Client: What is the target?

Consultant: CutC, a PF03932 family protein from Clostridiaceae, or possibly one domain of it. Its site is mostly helical with some loop, mixing hydrophobic and charged side chains.

Client: Here is the target sequence: MNMLECIAETFEDAVAIEKGGGDRIELISSLKEGGLTPSYGLVKKVIEEVKIPVNIMLRPHAKSFVYSKEDLEIMKEDARVFHELGAKQVVLGILTPEGLPDLEALEYVLEDTNLLATFHRAIDVSADLLTSLKLLTSCRRVTHVLTSGGPGRAADHLPLLKVMVKESEDLTVIVGSGVQEENLLPIRKEIDFYLDNGNGRKSYDIHVGTGVRGGSSENPVSQEEVKKLAKLYRSL

And the starting 84-residue minibinder: SSDDNREIIEVLIRELENAYALLRRLKRRLARTRSRANRSGPGDDDDPGSSRSRIQRQLEAAIAVAEEHIFDLEEEIAEVRASA

Backbone model:
């Protein structure tokens, strides 16, 4: 529970996250595009050599989250291949033309596997965040949702993030985008205070990208920045 | 605190407005999908695996979720206001 998830774009990133004390890896290619499906070779090497959980991005292109039949078939083949390599969870986001999570397409992509899914930040550009969240709680394959509570950064949307965490039921909210050392404590305190006054004990995860890369997607993951952030996160 | 309650109510009201707008869009799309089924004749509507049947089921499910969500939002807003 309460996991620190970090984005890895290379094998060296994945190792730095694990050695720095990160709890989970989101493995991608093309961080500048927000994350695309990583190569087979990268996935194979990371799964074989890294011991913490590794969740693999399934995102064939950055043009849209409303996917063609051909896109879905590509995602399904990638899911099958990653499942055979030993992946247990993938990261994806599929919207209907109406802008809601497309649960039938999601289940189609995963149907020949036992993969679980994180629904990624496609929810942040959905037609309605709380309706989308409610739809996702009805899908047994989806265990996590990555959200900033709207377009942009998590710190800009704390009121809606509080509601999303409270309303998430068995779904784990991963709070992400723009999370870094300077705002981690304020974010945690704001959400935890709201949850304690409501029902207490609802947990959520934290997701970081550039916050452990010296503030730039151009930089590799810094093991020391992961260590510092992990220590700070666990002190809460 | 009353400041936290105000922020939450404002967020819930914006979400309620978005949910009503979404519900109207879904209902319009469902009506269009049903109109096409009437013009296409028998066969397509009898096949539960057809593309049109799948779209109708998706829209109906989304409408039901949106309606339930709207009801829950209106109750939550009323509860937060009453607790002030």
């Amino acid at each position: 529970m309460n996991m620190l998830e970090c984005i890895a774009e290379t094998f060296e990133d994945a190792v730095a996250i694990e050695k720095g004390g990160g709890d989970r890896i989101e493995l991608i290619s093309s961080l500048k595009e927000g994350g695309l499906t990583p190569s087979y070779g990268l996935v194979k090497k990371v799964i074989e050599e890294v011991k913490i959980p590794v969740n693999i991005m399934l995102r064939p292109h950055a043009k849209s989250f409303v996917y063609s039949k051909e896109d879905l078939e590509i995602m399904k083949e990638d899911a099958r291949v990653f499942h055979e390599l030993g992946a247990k969870q993938v990261v994806l986001g599929i919207l209907t033309p109406e802008g809601l999570p497309d649960l039938e397409a999601l289940e189609y992509v995963l149907e020949d596997t036992n993969l679980l899914a994180t629904f990624h930040r496609a929810i942040d550009v959905s037609a309605d965040l709380l309706t989308s969240l409610k739809l996702l709680t009805s899908c047994r394959r989806v265990t996590h949702v990555l959200t900033s509570g709207g377009p942009g950064r998590a710190a800009d949307h704390l009121p809606l993030l509080k509601v999303m965490v409270k309303e998430s039921e068995d779904l784990t909210v991963i709070v992400g985008s723009g999370v870094q050392e300077e705002n981690l404590l304020p974010i945690r305190k704001e959400i935890d205070f709201y949850l304690d006054n409501g029902n207490g004990r609802k947990s959520y995860d934290i997701h970081v990208g550039t916050g452990v890369r010296g503030g730039s997607s151009e930089n590799p993951v810094s093991q020391e920045e992961v260590k510092k952030l992990a220590k700070l996160y666990r002190s809460l | 605190s009353s400041d936290d309650n105000r922020e939450i109510i404002e967020v819930l009201i914006r979400e309620l407005e978005n949910a009503y707008a979404l519900l109207r869009r879904l209902k319009r799309r469902l009506a269009r999908t049903r109109s096409r089924a009437n013009r296409s004749g028998p066969g397509d509507d009898d096949d539960p695996g057809s593309s049109r049947s799948r779209i109708q089921r998706q829209l109906e499910a989304a409408i039901a979720v949106a309606e339930e969500h709207i009801f829950d939002l209106e109750e939550e807003i009323a509860e937060v206001r009453a607790s002030a």

Consultant: The binder meets the site through helices 1 and 3, and every change is to the binder. All structures and binding effects here are computed, not measured.

Client: Rank Arg25→Ala, Gln58→Phe and Val65→Met, together, against the start.

Consultant: The start is predicted to bind far more strongly and remains the working design. In it, Arg25 grazes target Glu98 and Ala127, Gln58 hydrogen-bonds to target Asp102, and Val65 rests against target Lys134 and Leu135. The mutant has no reliable pose, so the damage can't be traced to one change.

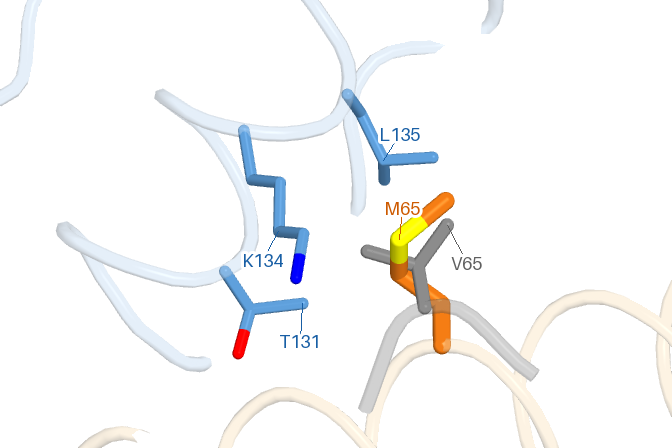
Val65→Met near target Thr131, Lys134 and Leu135, with the old side chain gray, the new one orange and the target's residues blue. Only one of the repeated predictions is pictured each time, with dashes for its possible hydrogen bonds; the discussion ignores those that don't recur across predictions.

Client: Any binding benefit from Leu12→Val, Ala19→Asn and His69→Tyr?

Consultant: None; a large loss is predicted. Originally Leu12 contacts target Val163, Ala19 brushes target Asp128, and His69 lies against target Leu130 and Thr131. Larger side chains at 19 and 69 might crowd that patch, but there is no dependable pose to check.

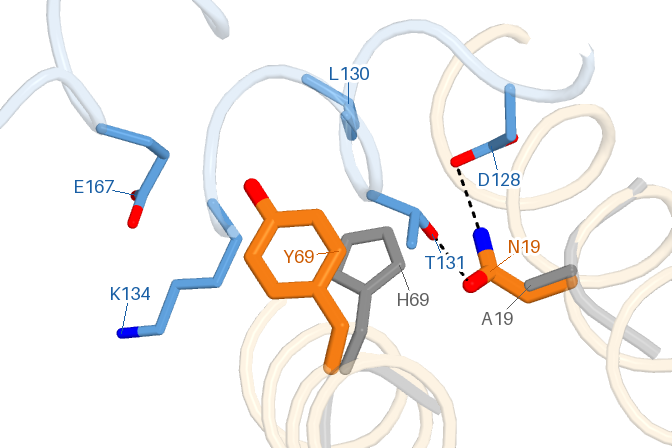
His69→Tyr and Ala19→Asn near target Asp128, Leu130, Thr131 and Lys134.

Client: Would Gln58→Met, Glu68→Gln and Glu76→Asp be worth keeping?

Consultant: No, predicted binding declines. Met58 touches target Thr96 but gives up the hydrogen bond to Asp102. Neutral Gln68 loses the salt bridge to target Lys134, and Asp76 still puts a negative charge near target Glu167. Either lost polar contact could contribute.

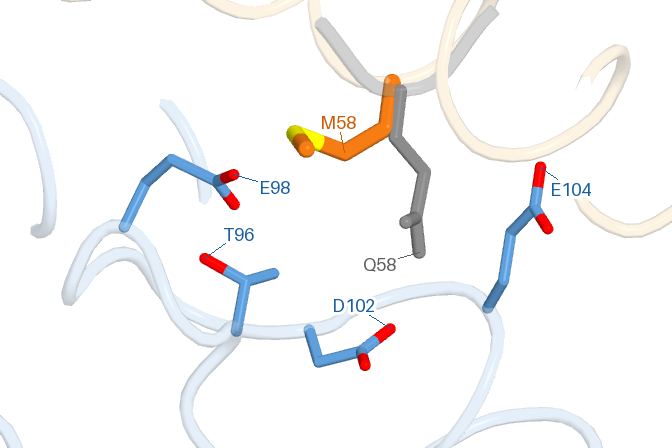
Gln58→Met near target Thr96, Asp102 and Glu104.

Client: How does Ile8→Trp compare with the working design?

Consultant: The working design is expected to bind far more strongly. Ile8 nestles against target Val163 and Tyr194, whereas with Trp8 the binder finds no convincing placement. The bulky ring probably doesn't fit there.

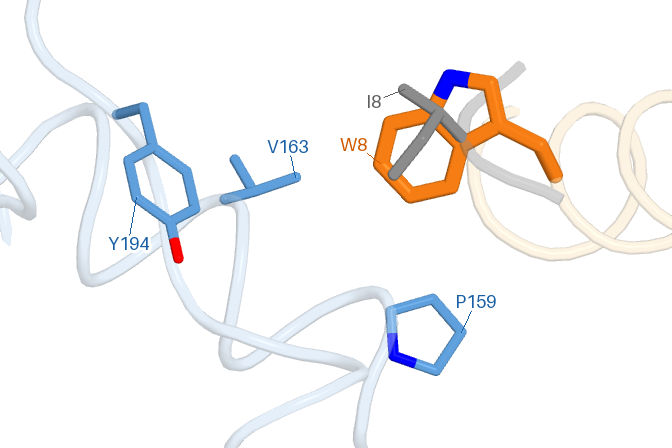
Ile8→Trp near target Pro159, Val163 and Tyr194.

Client: Is anything gained from Glu15→Leu, Ala19→Leu and Leu22→Val?

Consultant: No, they are a major predicted liability, with no trustworthy pose. Glu15 sits near the like-charged target Asp128 but also leans on Leu130. Ala19 only skims that aspartate, while Leu22 covers target Leu100 and Thr131. Any relief from removing the charge evidently fails to carry the combination.

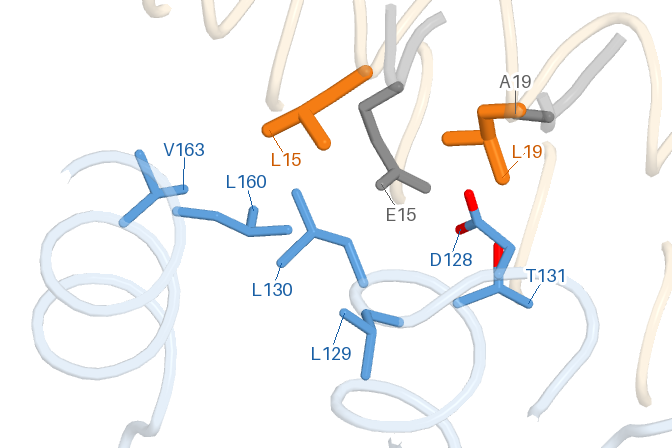
Glu15→Leu and Ala19→Leu near target Asp128, Leu130, Thr131 and Leu160.

Client: If Ala61→Arg were adopted, would it be worth keeping?

Consultant: Yes, predicted binding improves, and this becomes the working design. Ala61 has no steady contact, whereas the long arginine reaches target Ser138 and hydrogen-bonds to it. Binder Arg57 also gains a salt bridge to target Glu104. Both contacts plausibly help.

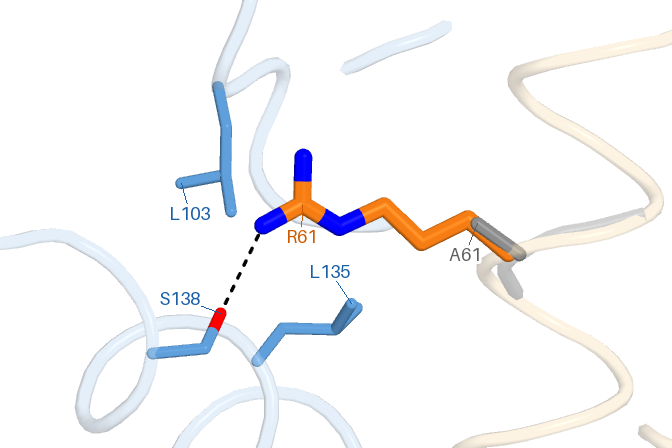
Ala61→Arg near target Leu103, Leu135 and Ser138.

Client: Which binds more strongly, that design or a mutant with Glu15→Lys and Arg29→Tyr?

Consultant: The working design, by a wide predicted margin; the mutant's placement is unresolved. Lysine might seem a natural partner for target Asp128, but Glu15 already contacts target Leu130 and Leu160. Tyrosine also can't reproduce Arg29's salt bridge to target Glu98. Either change could be responsible.

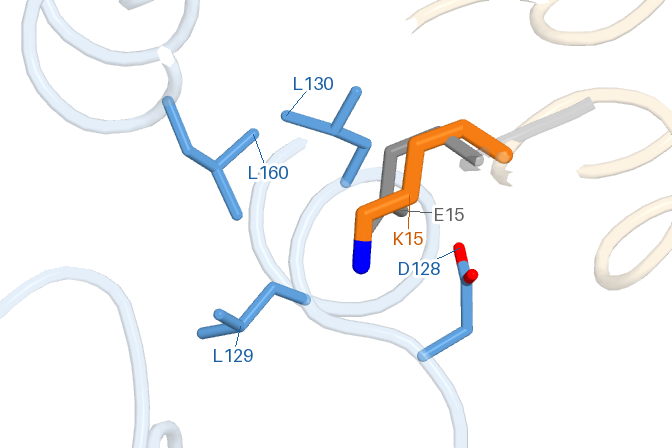
Glu15→Lys near target Asp128, Leu130 and Leu160.

Client: Any benefit from Leu12→Val and Arg61→Leu?

Consultant: No benefit and no harm are predicted, so the working design stays. The shorter Val12 scarcely reaches target Val163. Leu61 trades the hydrogen bond with target Ser138 for hydrophobic contact with Leu135. That suggests position 61 can engage the target in either way, though the two changes might offset each other.

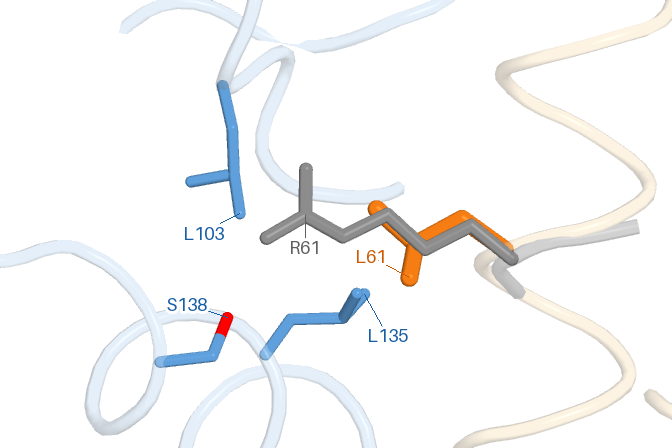
Arg61→Leu near target Leu103, Leu135 and Ser138.

Client: Would Gln58→Phe be worth adopting on its own?

Consultant: No, modelled binding falls. The ring settles against target Thr96 and Leu100 but can't hydrogen-bond to Asp102. Binder Arg57 also loses its bridge to target Glu104, and Ile8 its contact with target Lys162. The new packing apparently doesn't repay those losses.

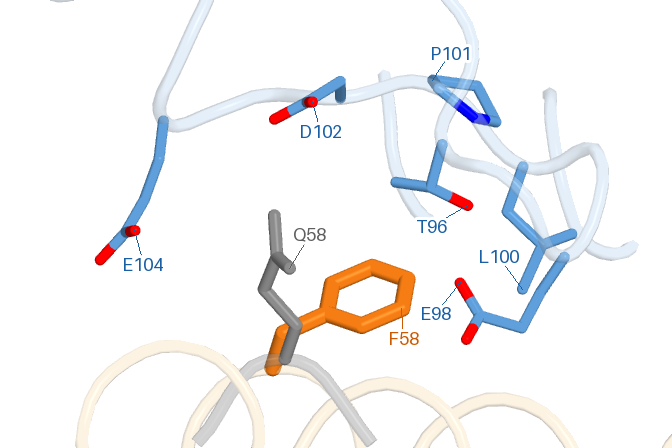
Gln58→Phe near target Thr96, Leu100, Asp102 and Glu104.

Client: Rank Ala19→Pro, Arg61→Ala and Glu76→Ile against the working design.

Consultant: The mutant is predicted to be far weaker, with no settled pose. Alanine at 61 can't keep the bond to target Ser138. Ile76 removes a charge near target Glu167, but also a salt bridge to Lys166. Proline may distort helix 1 where Ala19 brushes target Asp128 and Thr131.

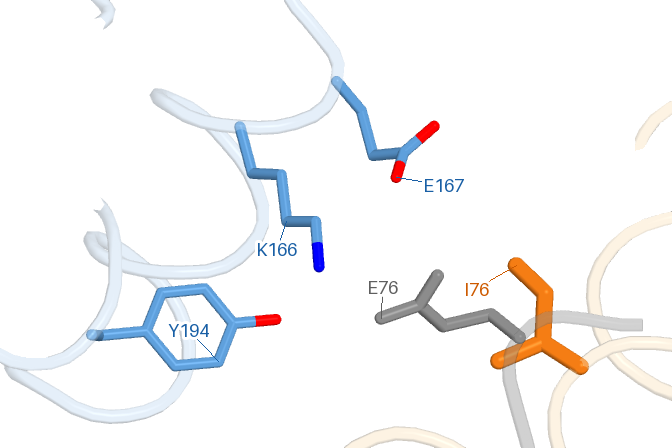
Glu76→Ile near target Lys166, Glu167 and Tyr194.

Client: Do Val11→Ala, Arg61→Asp and His69→Phe bring any benefit?

Consultant: None; expected binding drops sharply, and no credible pose emerges. Alanine offers less surface than Val11 to target Pro159 and Leu160, and aspartate has much less reach than arginine toward target Ser138. Phenylalanine may fit poorly against target Leu130 and Thr131, although, like tyrosine earlier, it isn't tested alone.

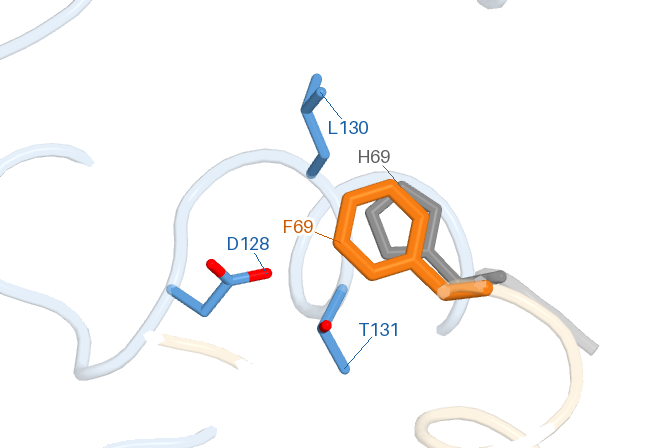
His69→Phe near target Asp128, Leu130 and Thr131.

Client: Would Val11→Ile, Leu26→Tyr and Arg57→Ser be worth keeping?

Consultant: No, predicted binding declines steeply. The side chains grow where Val11 meets target Pro159 and Leu160 and where Leu26 meets target Glu98 and Leu100. Serine can't maintain Arg57's bridge to target Glu104. Crowding and lost charge pairing are both plausible, but the pose is too uncertain to tell.

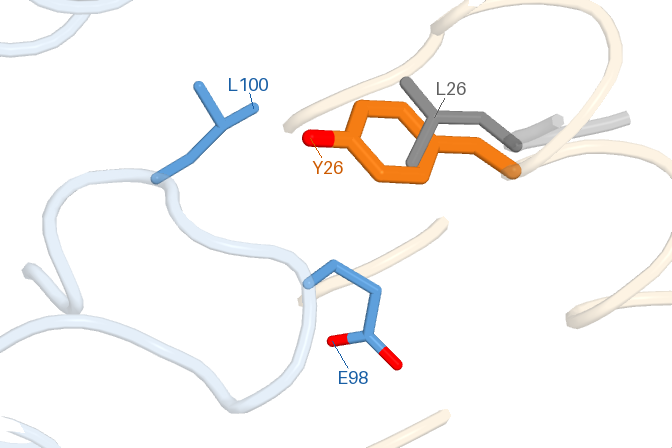
Leu26→Tyr near target Glu98 and Leu100.

Client: Where does a mutant with Ala19→Asp, Arg54→Met and Gln58→Ser rank?

Consultant: Below the working design in predicted strength. Asp19 hydrogen-bonds to target Thr131 but brings its charge close to Asp128. Met54 contacts target Glu104 and Ala105 more fully than arginine does, and Ser58 preserves the bond to target Asp102.

Binder Arg61 even gains salt bridges to target Glu104 and Glu107, and His69 a hydrogen bond to target Thr131. However, Ile8 loses target Lys162 and Glu15 loses target Leu160. Repulsion and looser helix 1 packing may outweigh the gains.

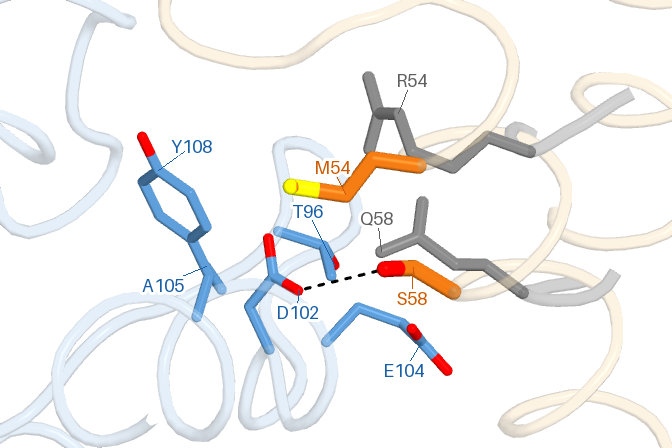
Gln58→Ser and Arg54→Met near target Asp102, Glu104 and Ala105.

Client: Any binding benefit from Glu7→Gln, Glu60→Ile and His69→Gln?

Consultant: Yes, a large predicted benefit, making this the working design. Gln7 rests on target Pro159, which glutamate only grazes. Gln69 keeps contact with target Leu130 and exchanges Thr131 for Lys134, while binder Glu68 loses its salt bridge to that lysine. Position 60 makes no steady contact either way.

These modest shifts don't explain so large a gain. Shedding two negative charges may help against a site with several acidic residues, but no single change can take the credit.

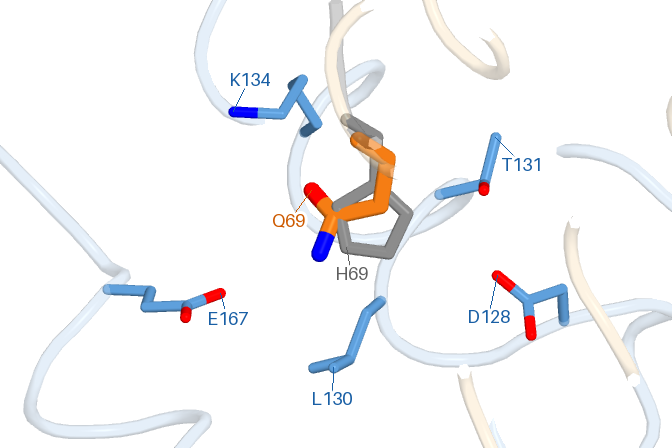
His69→Gln near target Leu130, Thr131 and Lys134.

Client: If Ser1→Asn, Glu15→Gln and Ala66→Arg were adopted, would they be worth keeping?

Consultant: No, computed binding declines greatly, leaving no reliable pose. Ser1 is in a loop without steady contact. Gln15 neutralizes the glutamate lying against target Leu130 and Leu160, and arginine may be too large where Ala66 just reaches target Thr131. Every mutant replacing Glu15 fares badly, though each carries other changes.

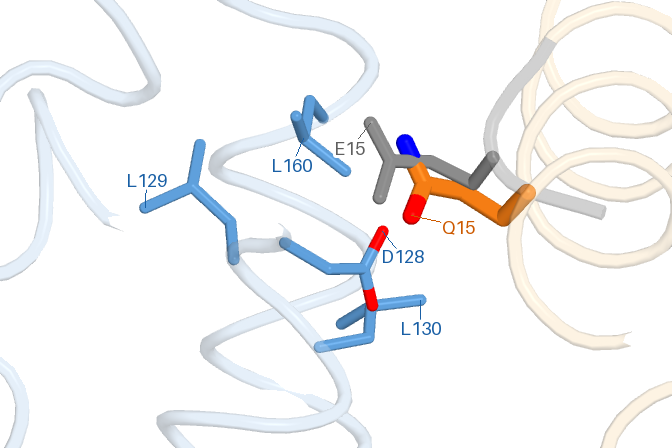
Glu15→Gln near target Asp128, Leu130 and Leu160.

Client: Rank Gln69→Leu and Glu76→Leu against the working design.

Consultant: The mutant is predicted to be stronger, and both changes are kept. Leu69 stays on target Leu130 and moves from Lys134 to Thr131. Leu76 lies against target Glu167, where glutamate places a like charge. Better hydrophobic packing and less repulsion may both contribute.

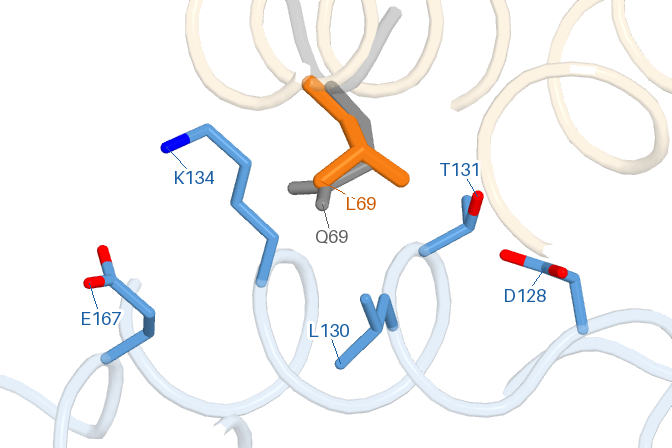
Gln69→Leu near target Leu130, Thr131 and Lys134.

Client: Which design is best overall?

Consultant: That one, carrying Glu7→Gln, Glu60→Ile, Ala61→Arg, His69→Leu and Glu76→Leu. It has a confidently modelled interface and is predicted to bind far better than the start.

Its sequence is: SSDDNRQIIEVLIRELENAYALLRRLKRRLARTRSRANRSGPGDDDDPGSSRSRIQRQLIRAIAVAEELIFDLEELIAEVRASA

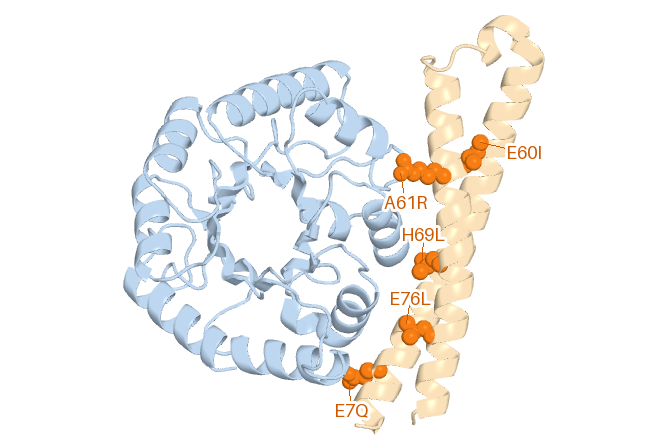
The final complex, with the target pale blue, the binder pale orange and side chains that differ from the start as orange spheres.

Client: So what does this target want from a binder?

Consultant: The predictions favor aliphatic packing backed by specific polar contacts. On binder helix 1, Ile8, Val11 and Leu12 cover target Pro159, Leu160 and Val163, while Leu22 and Leu26 cover target Leu100. On helix 3, Val65 meets target Leu135, and leucines at 69 and 76 meet target Leu130 and Glu167. Position 61 suits a side chain with reach: arginine bonding to target Ser138, or possibly leucine against Leu135.

The favored design also pairs binder Arg29, Arg57, Gln58 and Asp72 with target Glu98, Glu104, Asp102 and Lys134, respectively. It retains Glu15 despite the neighboring target Asp128.

The clearest things to avoid are tryptophan at binder position 8 and phenylalanine at 58. More tentatively, since the evidence comes from combined changes, the predictions favor keeping Ala19 and Ala66 small and avoiding tyrosine at 26 or 29 and tyrosine or phenylalanine at 69.